# Antibody Fv swaps against a YokE-like PH domain-containing protein

The target is a YokE-like PH domain-containing protein from Bacillaceae.

Target sequence: MGQRRDLKELSMYLEEDERIFLYVQSKLDERNGILGVTQNRILFTHKPLMKPAYLDTTSYDSIDYILYTEGTGEGELSIHMNNGDIKYVTSHRLIHLKGVSDIVRMFVNNHQRDLLFRNTFNRKQLLE

Starting Fv, with its heavy chain (HC) and light chain (LC) each numbered sequentially: VH: EVQLVQSGAEVKKPGSSVKVSCKASGYTSSDYAISWVRQAPGQGLEWMGEIHEVLGTTYYAQKFQGRVTITADESTSTAYMELSSLRSEDTAVYYCARNLEGFYFILEYWGQGTLVTVSS VL: NFMLTQPHSVSESPGKTVTISCTRSSGDIGYMYVQWYQQRPGSAPTTVIYRDSERPSGVPDRFSGSIDSSSNSASLTISGLKTEDEADYYCQSIDGDLFSAVFGGGTKLTVL

The two are predicted to dock like this:
């Protein structure tokens, strides 16, 4: 019941060309909700029955690196932001959270590589 | 046990439409993405699209855009694939598959298949 | 937009080991997860590997999957071959730009 509200809330924030690759029931900084992974960002939503929805978004541009660790029955993904902040995601869905770690790391690396390439290309055009 | 049971074989004329059903048991079907994959005789597998009813997302392969419609009915735990403007090359076995929960494009359980024959 | 290329057929004796390759034509094979499906004659496919190397419940541990970035390929390895392993095997990856599943052409495994 609550997971369905969180999933519906997640879909409401997707942009027209934005696609979900993976979602997982999780906690973000002790809040229960659904974490979604798209080609552009991480979204986390929670829709309580009688309260406003909670939304957190993390663009891949703002991530420095991520770390994934497993304890007994629970995994933790720490998202280390460029500004020094850290977001913590935990889940009992170990396979899914590991999948989040794998996919997010790939998207973060691709965005960082694309940004470096774009900046180099733009600088070359200016000097020419 | 997760089971996906599809509707029976169909014989269709060119230019008509076919609607294949996929009834799920052993889980809540609206909480999972359902994919549709076809296989022409003697050929490989070809992804057609998928639906996640709770998320309200429906995606189609570019090849089938405009001819395929994928829907779901939560009350009966049934997904549907409708292919219009049928041609002889649409003769194939059509499979539904349930995705791994929370993942797109990762197919975990398969239906038994539905043969659709398009002939004049 | 890419293709996945598999050998058309492979064969090996019972008890031996076979490896089926799946080579991606463009882009990095490691970019998205690779799945493997088994299809016995006259039957629907079943999933034997998902997420590069993971086995669904009920799939024996003699089935394994791997990724080789240097050859831009995925591999399905079946050890201790049994006659019931005779089937067609398909790899599958994801085109993240087109948001579409891509299947390899399939490999017929014969167990002699």
């Amino acid at each position: 019941m609550g997971q369905r509200r969180d999933l519906k809330e997640l879909s409401m924030y997707l942009e027209e060309d934005e696609r979900i690759f993976l979602y997982v029931q999780s906690k973000l900084d002790e809040r229960n909700g659904i974490l979604g992974v798209t080609q552009n960002r991480i979204l986390f939503t929670h829709k309580p029955l009688m309260k406003p929805a909670y939304l957190d978004t993390t663009s891949y541009d703002s991530i420095d690196y991520i770390l994934y660790t497993e304890g007994t029955g629970e995994g933790e993904l720490s998202i280390h932001m460029n500004n020094g902040d850290i977001k913590y995601v935990t889940s009992h869905r170990l396979i899914h959270l590991k999948g989040v770690s794998d996919i997010v790391r790939m998207f973060v690396n691709n965005h960082q590589r694309d940004l470096l390439f774009r900046n180099t290309f733009n600088r070359k055009q200016l000097l020419e | 046990e997760v089971q996906l049971v599809q509707s029976g074989a169909e014989v269709k004329k060119p230019g008509s439409s076919v609607k294949v059903s996929c009834k799920a048991s052993g889980y809540t079907s609206s909480d999972y993405a359902i994919s549709w994959v076809r296989q022409a005789p003697g050929q490989g597998l070809e992804w057609m699209g998928e639906i996640h009813e709770v998320l309200g997302t429906t995606y189609y392969a570019q090849k089938f855009q405009g001819r395929v419609t994928i829907t779901a009915d939560e009350s009966t735990s049934t997904a549907y694939m409708e292919l219009s403007s049928l041609r002889s090359e649409d003769t194939a076995v059509y499979y539904c598959a349930r995705n791994l929960e929370g993942f797109y494009f990762i197919l975990e359980y398969w239906g038994q298949g539905t043969l659709v024959t398009v002939s004049s | 937009n890419f293709m996945l290329t598999q050998p058309h057929s492979v064969s090996e004796s019972p008890g031996k080991t076979v490896t089926i390759s799946c080579t991606r034509s463009s882009g990095d094979i490691g970019y998205m997860y690779v799945q493997w499906y088994q299809q016995r004659p006259g039957s629907a496919p079943t999933t034997v590997i998902y997420r590069d190397s993971e086995r669904p419940s009920g799939v024996p541990d003699r089935f394994s999957g791997s990724i080789d970035s240097s050859s831009n390929s995925a591999s399905l390895t079946i050890s201790g071959l049994k006659t019931e392993d005779e089937a067609d095997y398909y790899c599958q990856s994801i085109d993240g730009d087109l948001f579409s599943a891509v299947f390899g052409g399939g490999t017929k495994l014969t167990v002699l």

All structures and effects on binding here come from computational prediction, and none is measured.

## Trial 1: HC V54L

Judged against the starting design, the HC V54L variant's predicted hold on the target is looser. HC Val54, in CDR-H2, rests against the target's helical residues Arg4 and Leu7. Leucine is also hydrophobic but reaches farther, which may be awkward in this version of the interface. The variant cannot be placed reliably on the target, so there are no new contacts to check that idea against.

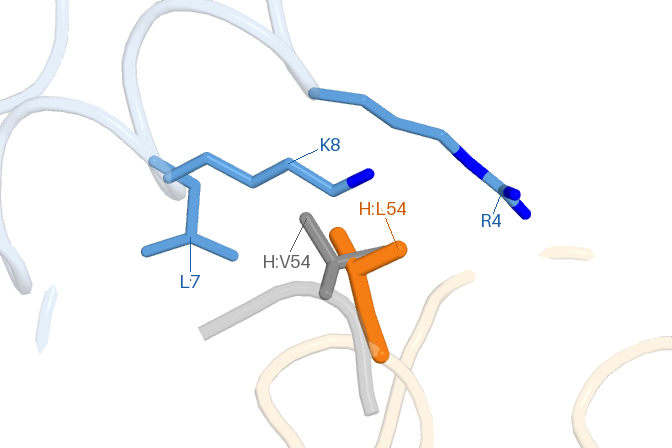
HC V54L, with the old side chain in gray, the new one in orange, and target Arg4, Leu7 and Lys8 in blue. Only one of the repeated predictions is pictured each time, with dashes for its possible hydrogen bonds; some don't hold up in repeat predictions, and the text doesn't count them.

## Trial 2: HC V54Q

Carrying HC V54Q, the Fv is predicted to be a weaker binder than the starting design. Glutamine keeps valine's contact with target Arg4 but loses the one with Leu7, and the binder shifts on the target. A polar amide is probably a poor partner for that leucine, and valine stays.

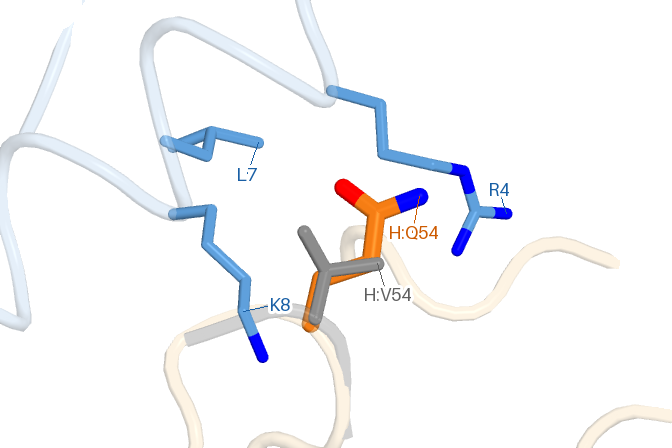
HC V54Q beside target Arg4, Leu7 and Lys8.

## Trial 3: LC Y31D

The LC Y31D variant is expected to bind the target better than the starting design. In CDR-L1, LC Tyr31 lies against target Phe107 and Asn110. The much shorter aspartate meets target Met106 instead, and its neighbor LC Met32 also gains contact with Met106. Removing the ring may let the loop settle more comfortably against this helix, since no salt bridge appears that would point to the new charge. The swap is carried forward.

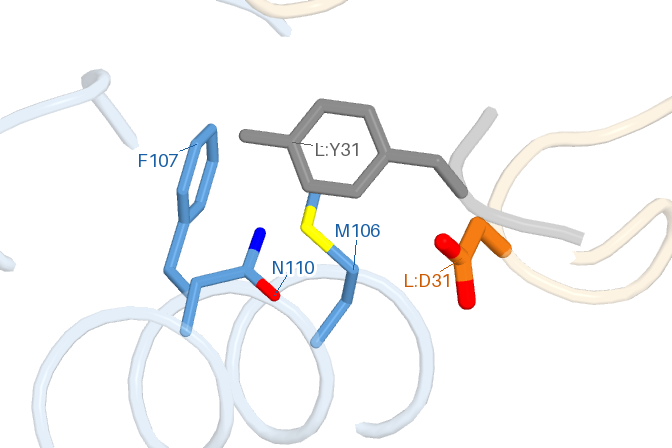
LC Y31D beside target Met106, Phe107 and Asn110.

## Trial 4: HC V54L

For predicted binding to the target, HC V54L is strongly detrimental when added to the design carrying LC Y31D. HC Val54 still touches target Arg4 and Leu7 before the swap, and with leucine the complex again has no dependable arrangement. The light-chain change evidently does not help CDR-H2 accommodate the longer side chain.

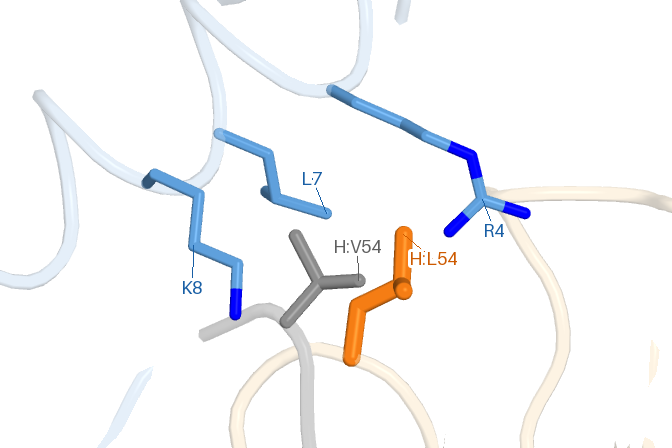
HC V54L with target Arg4, Leu7 and Lys8.

## Trial 5: HC G102S

Set against the best design so far, the HC G102S variant binds far more weakly in the prediction. HC Gly102, in CDR-H3, forms a backbone-to-backbone hydrogen bond with Tyr23 on a target strand. Such pairing brings the main chains close, and glycine permits conformations that other residues resist. Serine may crowd or distort this pairing, although its modelled position is too uncertain to show how.

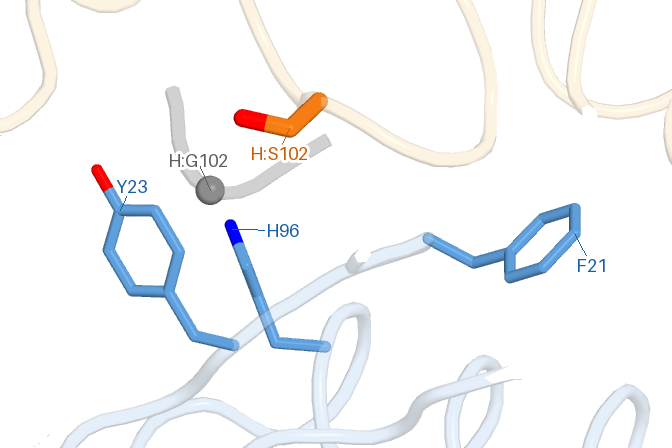
HC G102S laid onto the earlier design's pose, with target Phe21, Tyr23 and His96.

## Trial 6: HC H52D

For the HC H52D variant, the computed strength of binding shrinks. HC His52, in CDR-H2, both hydrogen-bonds to target Tyr23 and lies against it, whereas aspartate hardly reaches it. HC Tyr104 picks up a contact with Tyr23, but HC Glu101 loses a hydrogen bond to target His96. Histidine seems to offer a combination of shape and hydrogen bonding that the short carboxylate cannot replace.

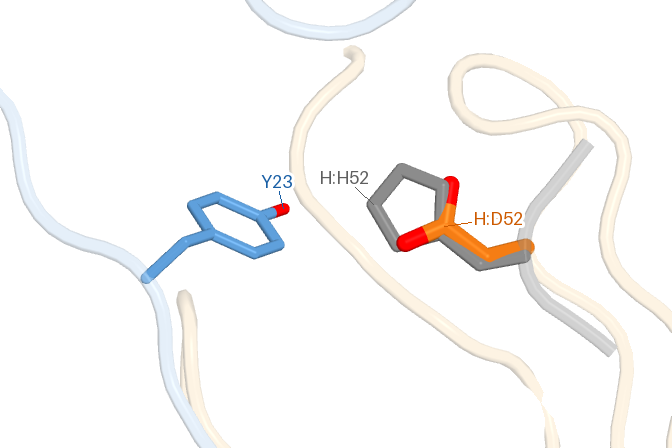
HC H52D beside target Tyr23.

## Trial 7: HC Y59W

Judged against the best design so far, the HC Y59W variant's predicted hold is much looser. HC Tyr59, in CDR-H2, leans on target Arg19 and hydrogen-bonds to the backbone of Ile20, both in a loop. Tryptophan remains aromatic but has a broader ring system and no hydroxyl. Either difference could matter, and without a trustworthy model of the complex they cannot be separated.

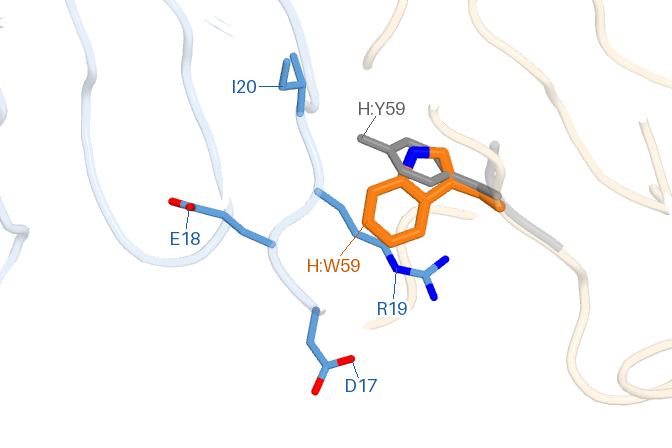
HC Y59W laid onto the earlier design's pose, with target Asp17, Glu18, Arg19 and Ile20.

## Trial 8: HC H52Y

Carrying HC H52Y, the Fv is expected to be a far weaker binder than the best design so far. Tyrosine could in principle supply both the ring contact and the hydrogen bond that HC His52 makes with target Tyr23, yet no reliable binding arrangement emerges. Together with the aspartate result, this suggests that the site depends on histidine's particular size and geometry.

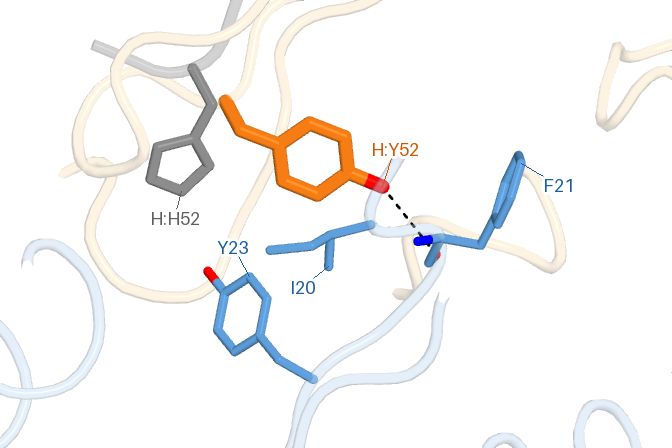
HC H52Y beside target Ile20, Phe21 and Tyr23.

## Trial 9: HC G102A

The HC G102A variant is predicted to bind the target far worse than the best design so far. Alanine adds only a methyl group where HC Gly102 pairs with the backbone of target Tyr23, but the binder's placement becomes uncertain, as it does with serine. The likely problem is therefore having a side chain at all, whether through crowding or lost backbone freedom.

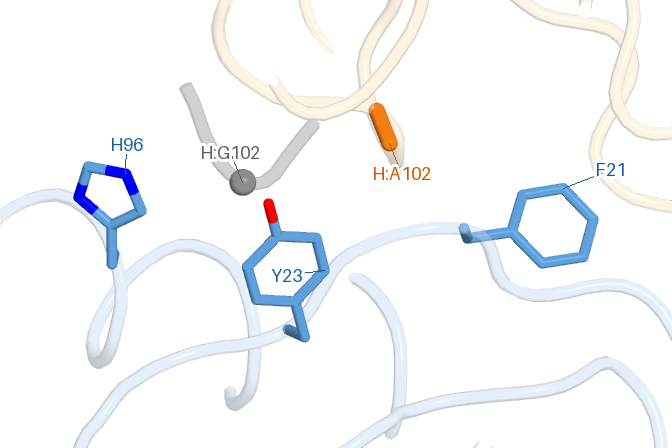
HC G102A laid onto the earlier design's pose, with target Phe21, Tyr23 and His96.

## Trial 10: HC L55Y

For modelled binding, HC L55Y is highly detrimental. HC Leu55, in CDR-H2, nestles among target Leu7, Leu10, Ile20 and Tyr23, while its backbone hydrogen-bonds to Ser11. This largely hydrophobic pocket suits an aliphatic side chain. Tyrosine's long, rigid ring and polar tip probably do not fit, though the variant yields no dependable structure to inspect.

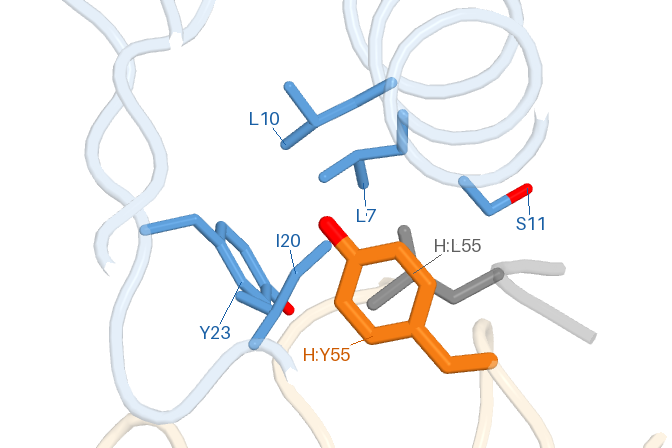
HC L55Y among target Leu7, Leu10, Ser11, Ile20 and Tyr23.

## Trial 11: HC Y104M

Set against the best design so far, the HC Y104M variant is computed to bind far more tightly. HC Tyr104, in CDR-H3, contacts target Ile20 and Phe21 and forms a main-chain hydrogen bond with the backbone of Phe21. Methionine preserves both interactions with Phe21 and trades Ile20 for Tyr23. Its flexible, sulfur-containing side chain plausibly fits the strand's aromatic residues better than a rigid ring does. The swap is carried forward with LC Y31D.

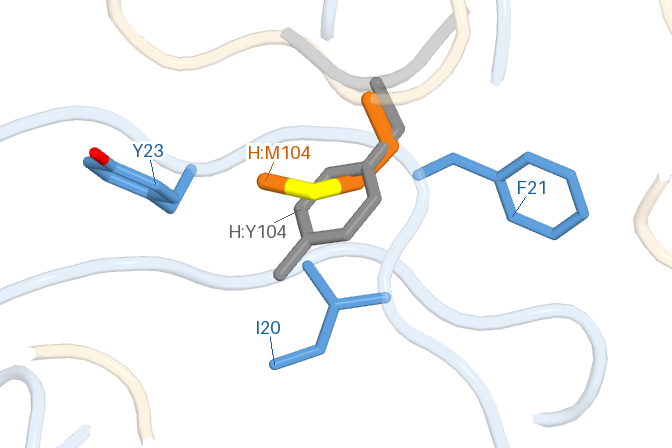
HC Y104M beside target Ile20, Phe21 and Tyr23.

## Trial 12: HC V54L

With HC V54L added to LC Y31D and HC Y104M, the predicted strength of binding stays about the same. Valine and leucine both contact target Arg4, Leu7 and Lys8 here. The only sequence difference from trial 4 is HC Met104, so a better-anchored CDR-H3 may let the interface tolerate a swap that otherwise unsettles it. Leucine still offers no gain, and valine stays.

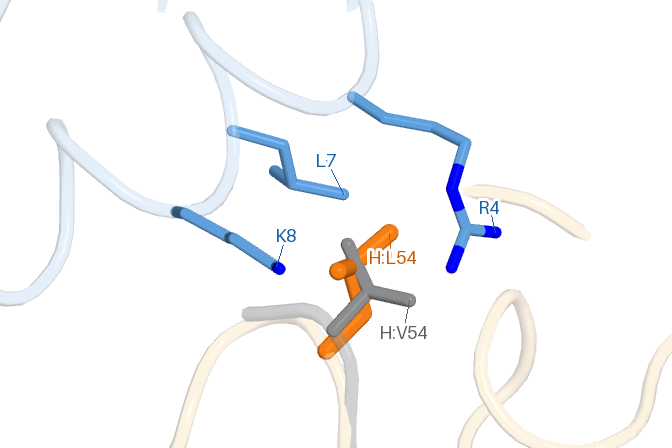
HC V54L next to target Arg4, Leu7 and Lys8.

## Trial 13: LC G96V

Judged against the best design so far, the LC G96V variant's modelled hold on the target is firmer. LC Gly96, in CDR-L3, only grazes target Phe21, while valine sits against both Phe21 and Phe107. LC Met32 gives up its contact with target Met106, but filling the space beside these aromatic rings appears to outweigh that loss. The swap joins LC Y31D and HC Y104M.

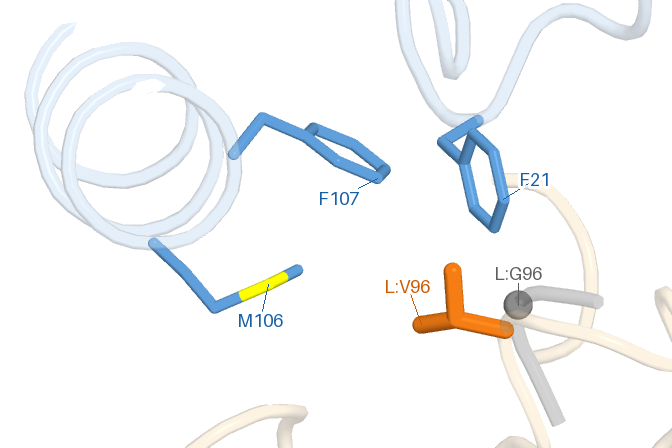
LC G96V beside target Phe21, Met106 and Phe107.

## Trial 14: HC F103L

Carrying HC F103L, the Fv is predicted to be a weaker binder than the best design so far. HC Phe103, in CDR-H3, spans target Leu22 and His96. Leucine retains only Leu22, and HC Glu101 loses a hydrogen bond to His96 as well. The aromatic ring probably provides the reach to meet that histidine and may help position it for the glutamate.

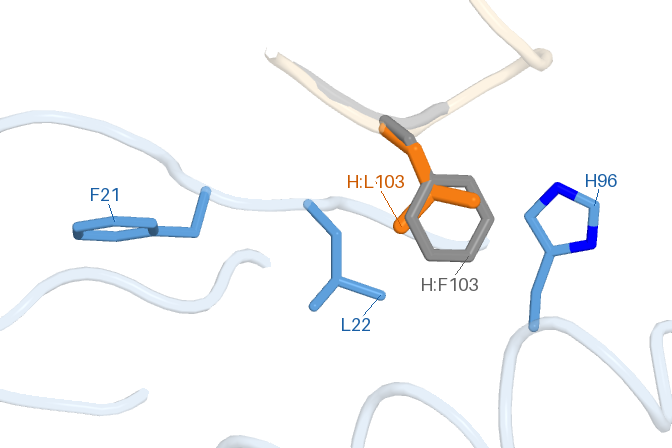
HC F103L beside target Phe21, Leu22 and His96.

## Trial 15: LC F99H

The LC F99H variant is expected to bind about as well as the best design so far. LC Phe99, in CDR-L3, touches target Arg19, Phe21 and Gln39, and histidine keeps all but Gln39. A smaller, more polar ring thus seems sufficient, and the Gln39 contact appears to add little. Phenylalanine is retained.

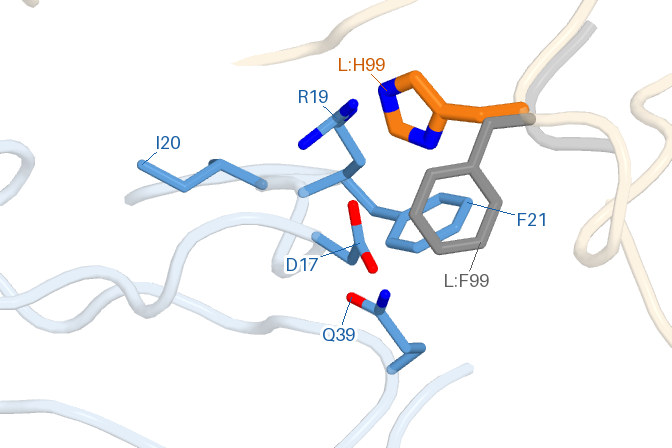
LC F99H with target Asp17, Arg19, Ile20, Phe21 and Gln39.

## Trial 16: HC G56D

For predicted binding to the target, HC G56D is roughly neutral. In CDR-H2, glycine and aspartate alike make only glancing contact with target Ser11. The position probably lies far enough toward the rim that a charged side chain neither finds a partner nor gets in the way. The swap is not kept.

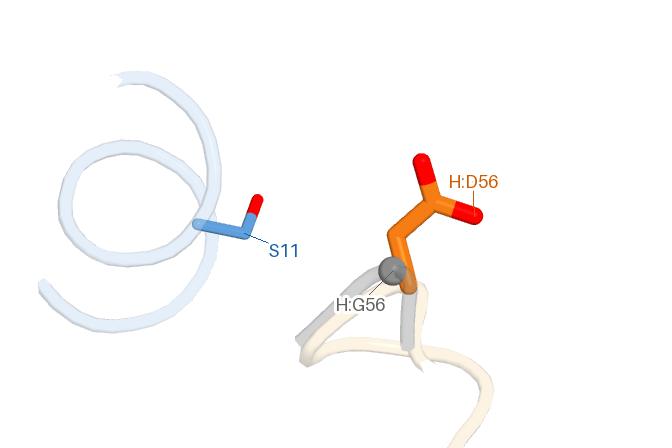
HC G56D beside target Ser11.

## The design with HC Y104M, LC Y31D and LC G96V

The best design overall carries these three swaps and is predicted to bind far better than the starting Fv.

Final sequence: VH: EVQLVQSGAEVKKPGSSVKVSCKASGYTSSDYAISWVRQAPGQGLEWMGEIHEVLGTTYYAQKFQGRVTITADESTSTAYMELSSLRSEDTAVYYCARNLEGFMFILEYWGQGTLVTVSS VL: NFMLTQPHSVSESPGKTVTISCTRSSGDIGDMYVQWYQQRPGSAPTTVIYRDSERPSGVPDRFSGSIDSSSNSASLTISGLKTEDEADYYCQSIDVDLFSAVFGGGTKLTVL

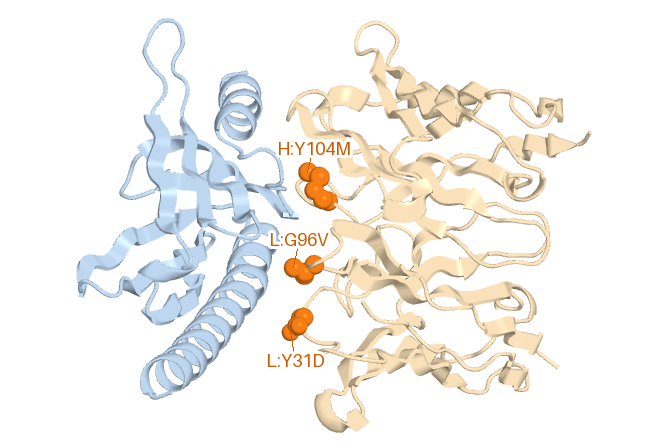
The whole final complex, with the target in pale blue, the binder in pale orange and the side chains that differ from the start as orange spheres.

## What the predictions favor

The predictions favor a CDR-H3 that pairs its backbone with the target strand at Phe21 and Tyr23. That calls for glycine at HC 102, an aromatic ring at HC 103 to reach target Leu22 and His96, and flexible methionine over tyrosine at HC 104. Beside them, HC Glu101 forms a salt bridge with target Arg93 and hydrogen-bonds to His96, though no swap tests it directly.

In CDR-H2, they favor histidine at HC 52 against target Tyr23, a compact hydrophobic residue at HC 54, leucine in the pocket at HC 55, and tyrosine at HC 59. On the light chain, short aspartate is preferred to tyrosine at LC 31, and valine at LC 96 supplies hydrophobic bulk against target Phe21 and Phe107. LC 99 accepts either phenylalanine or histidine, and HC 56 either glycine or aspartate.

The changes to avoid most are a side chain at HC 102 and bulkier aromatics at HC 52, 55 or 59. Aspartate at HC 52, glutamine at HC 54 and leucine at HC 103 also lower predicted binding, and leucine at HC 54 is tolerated only with HC Met104 in place.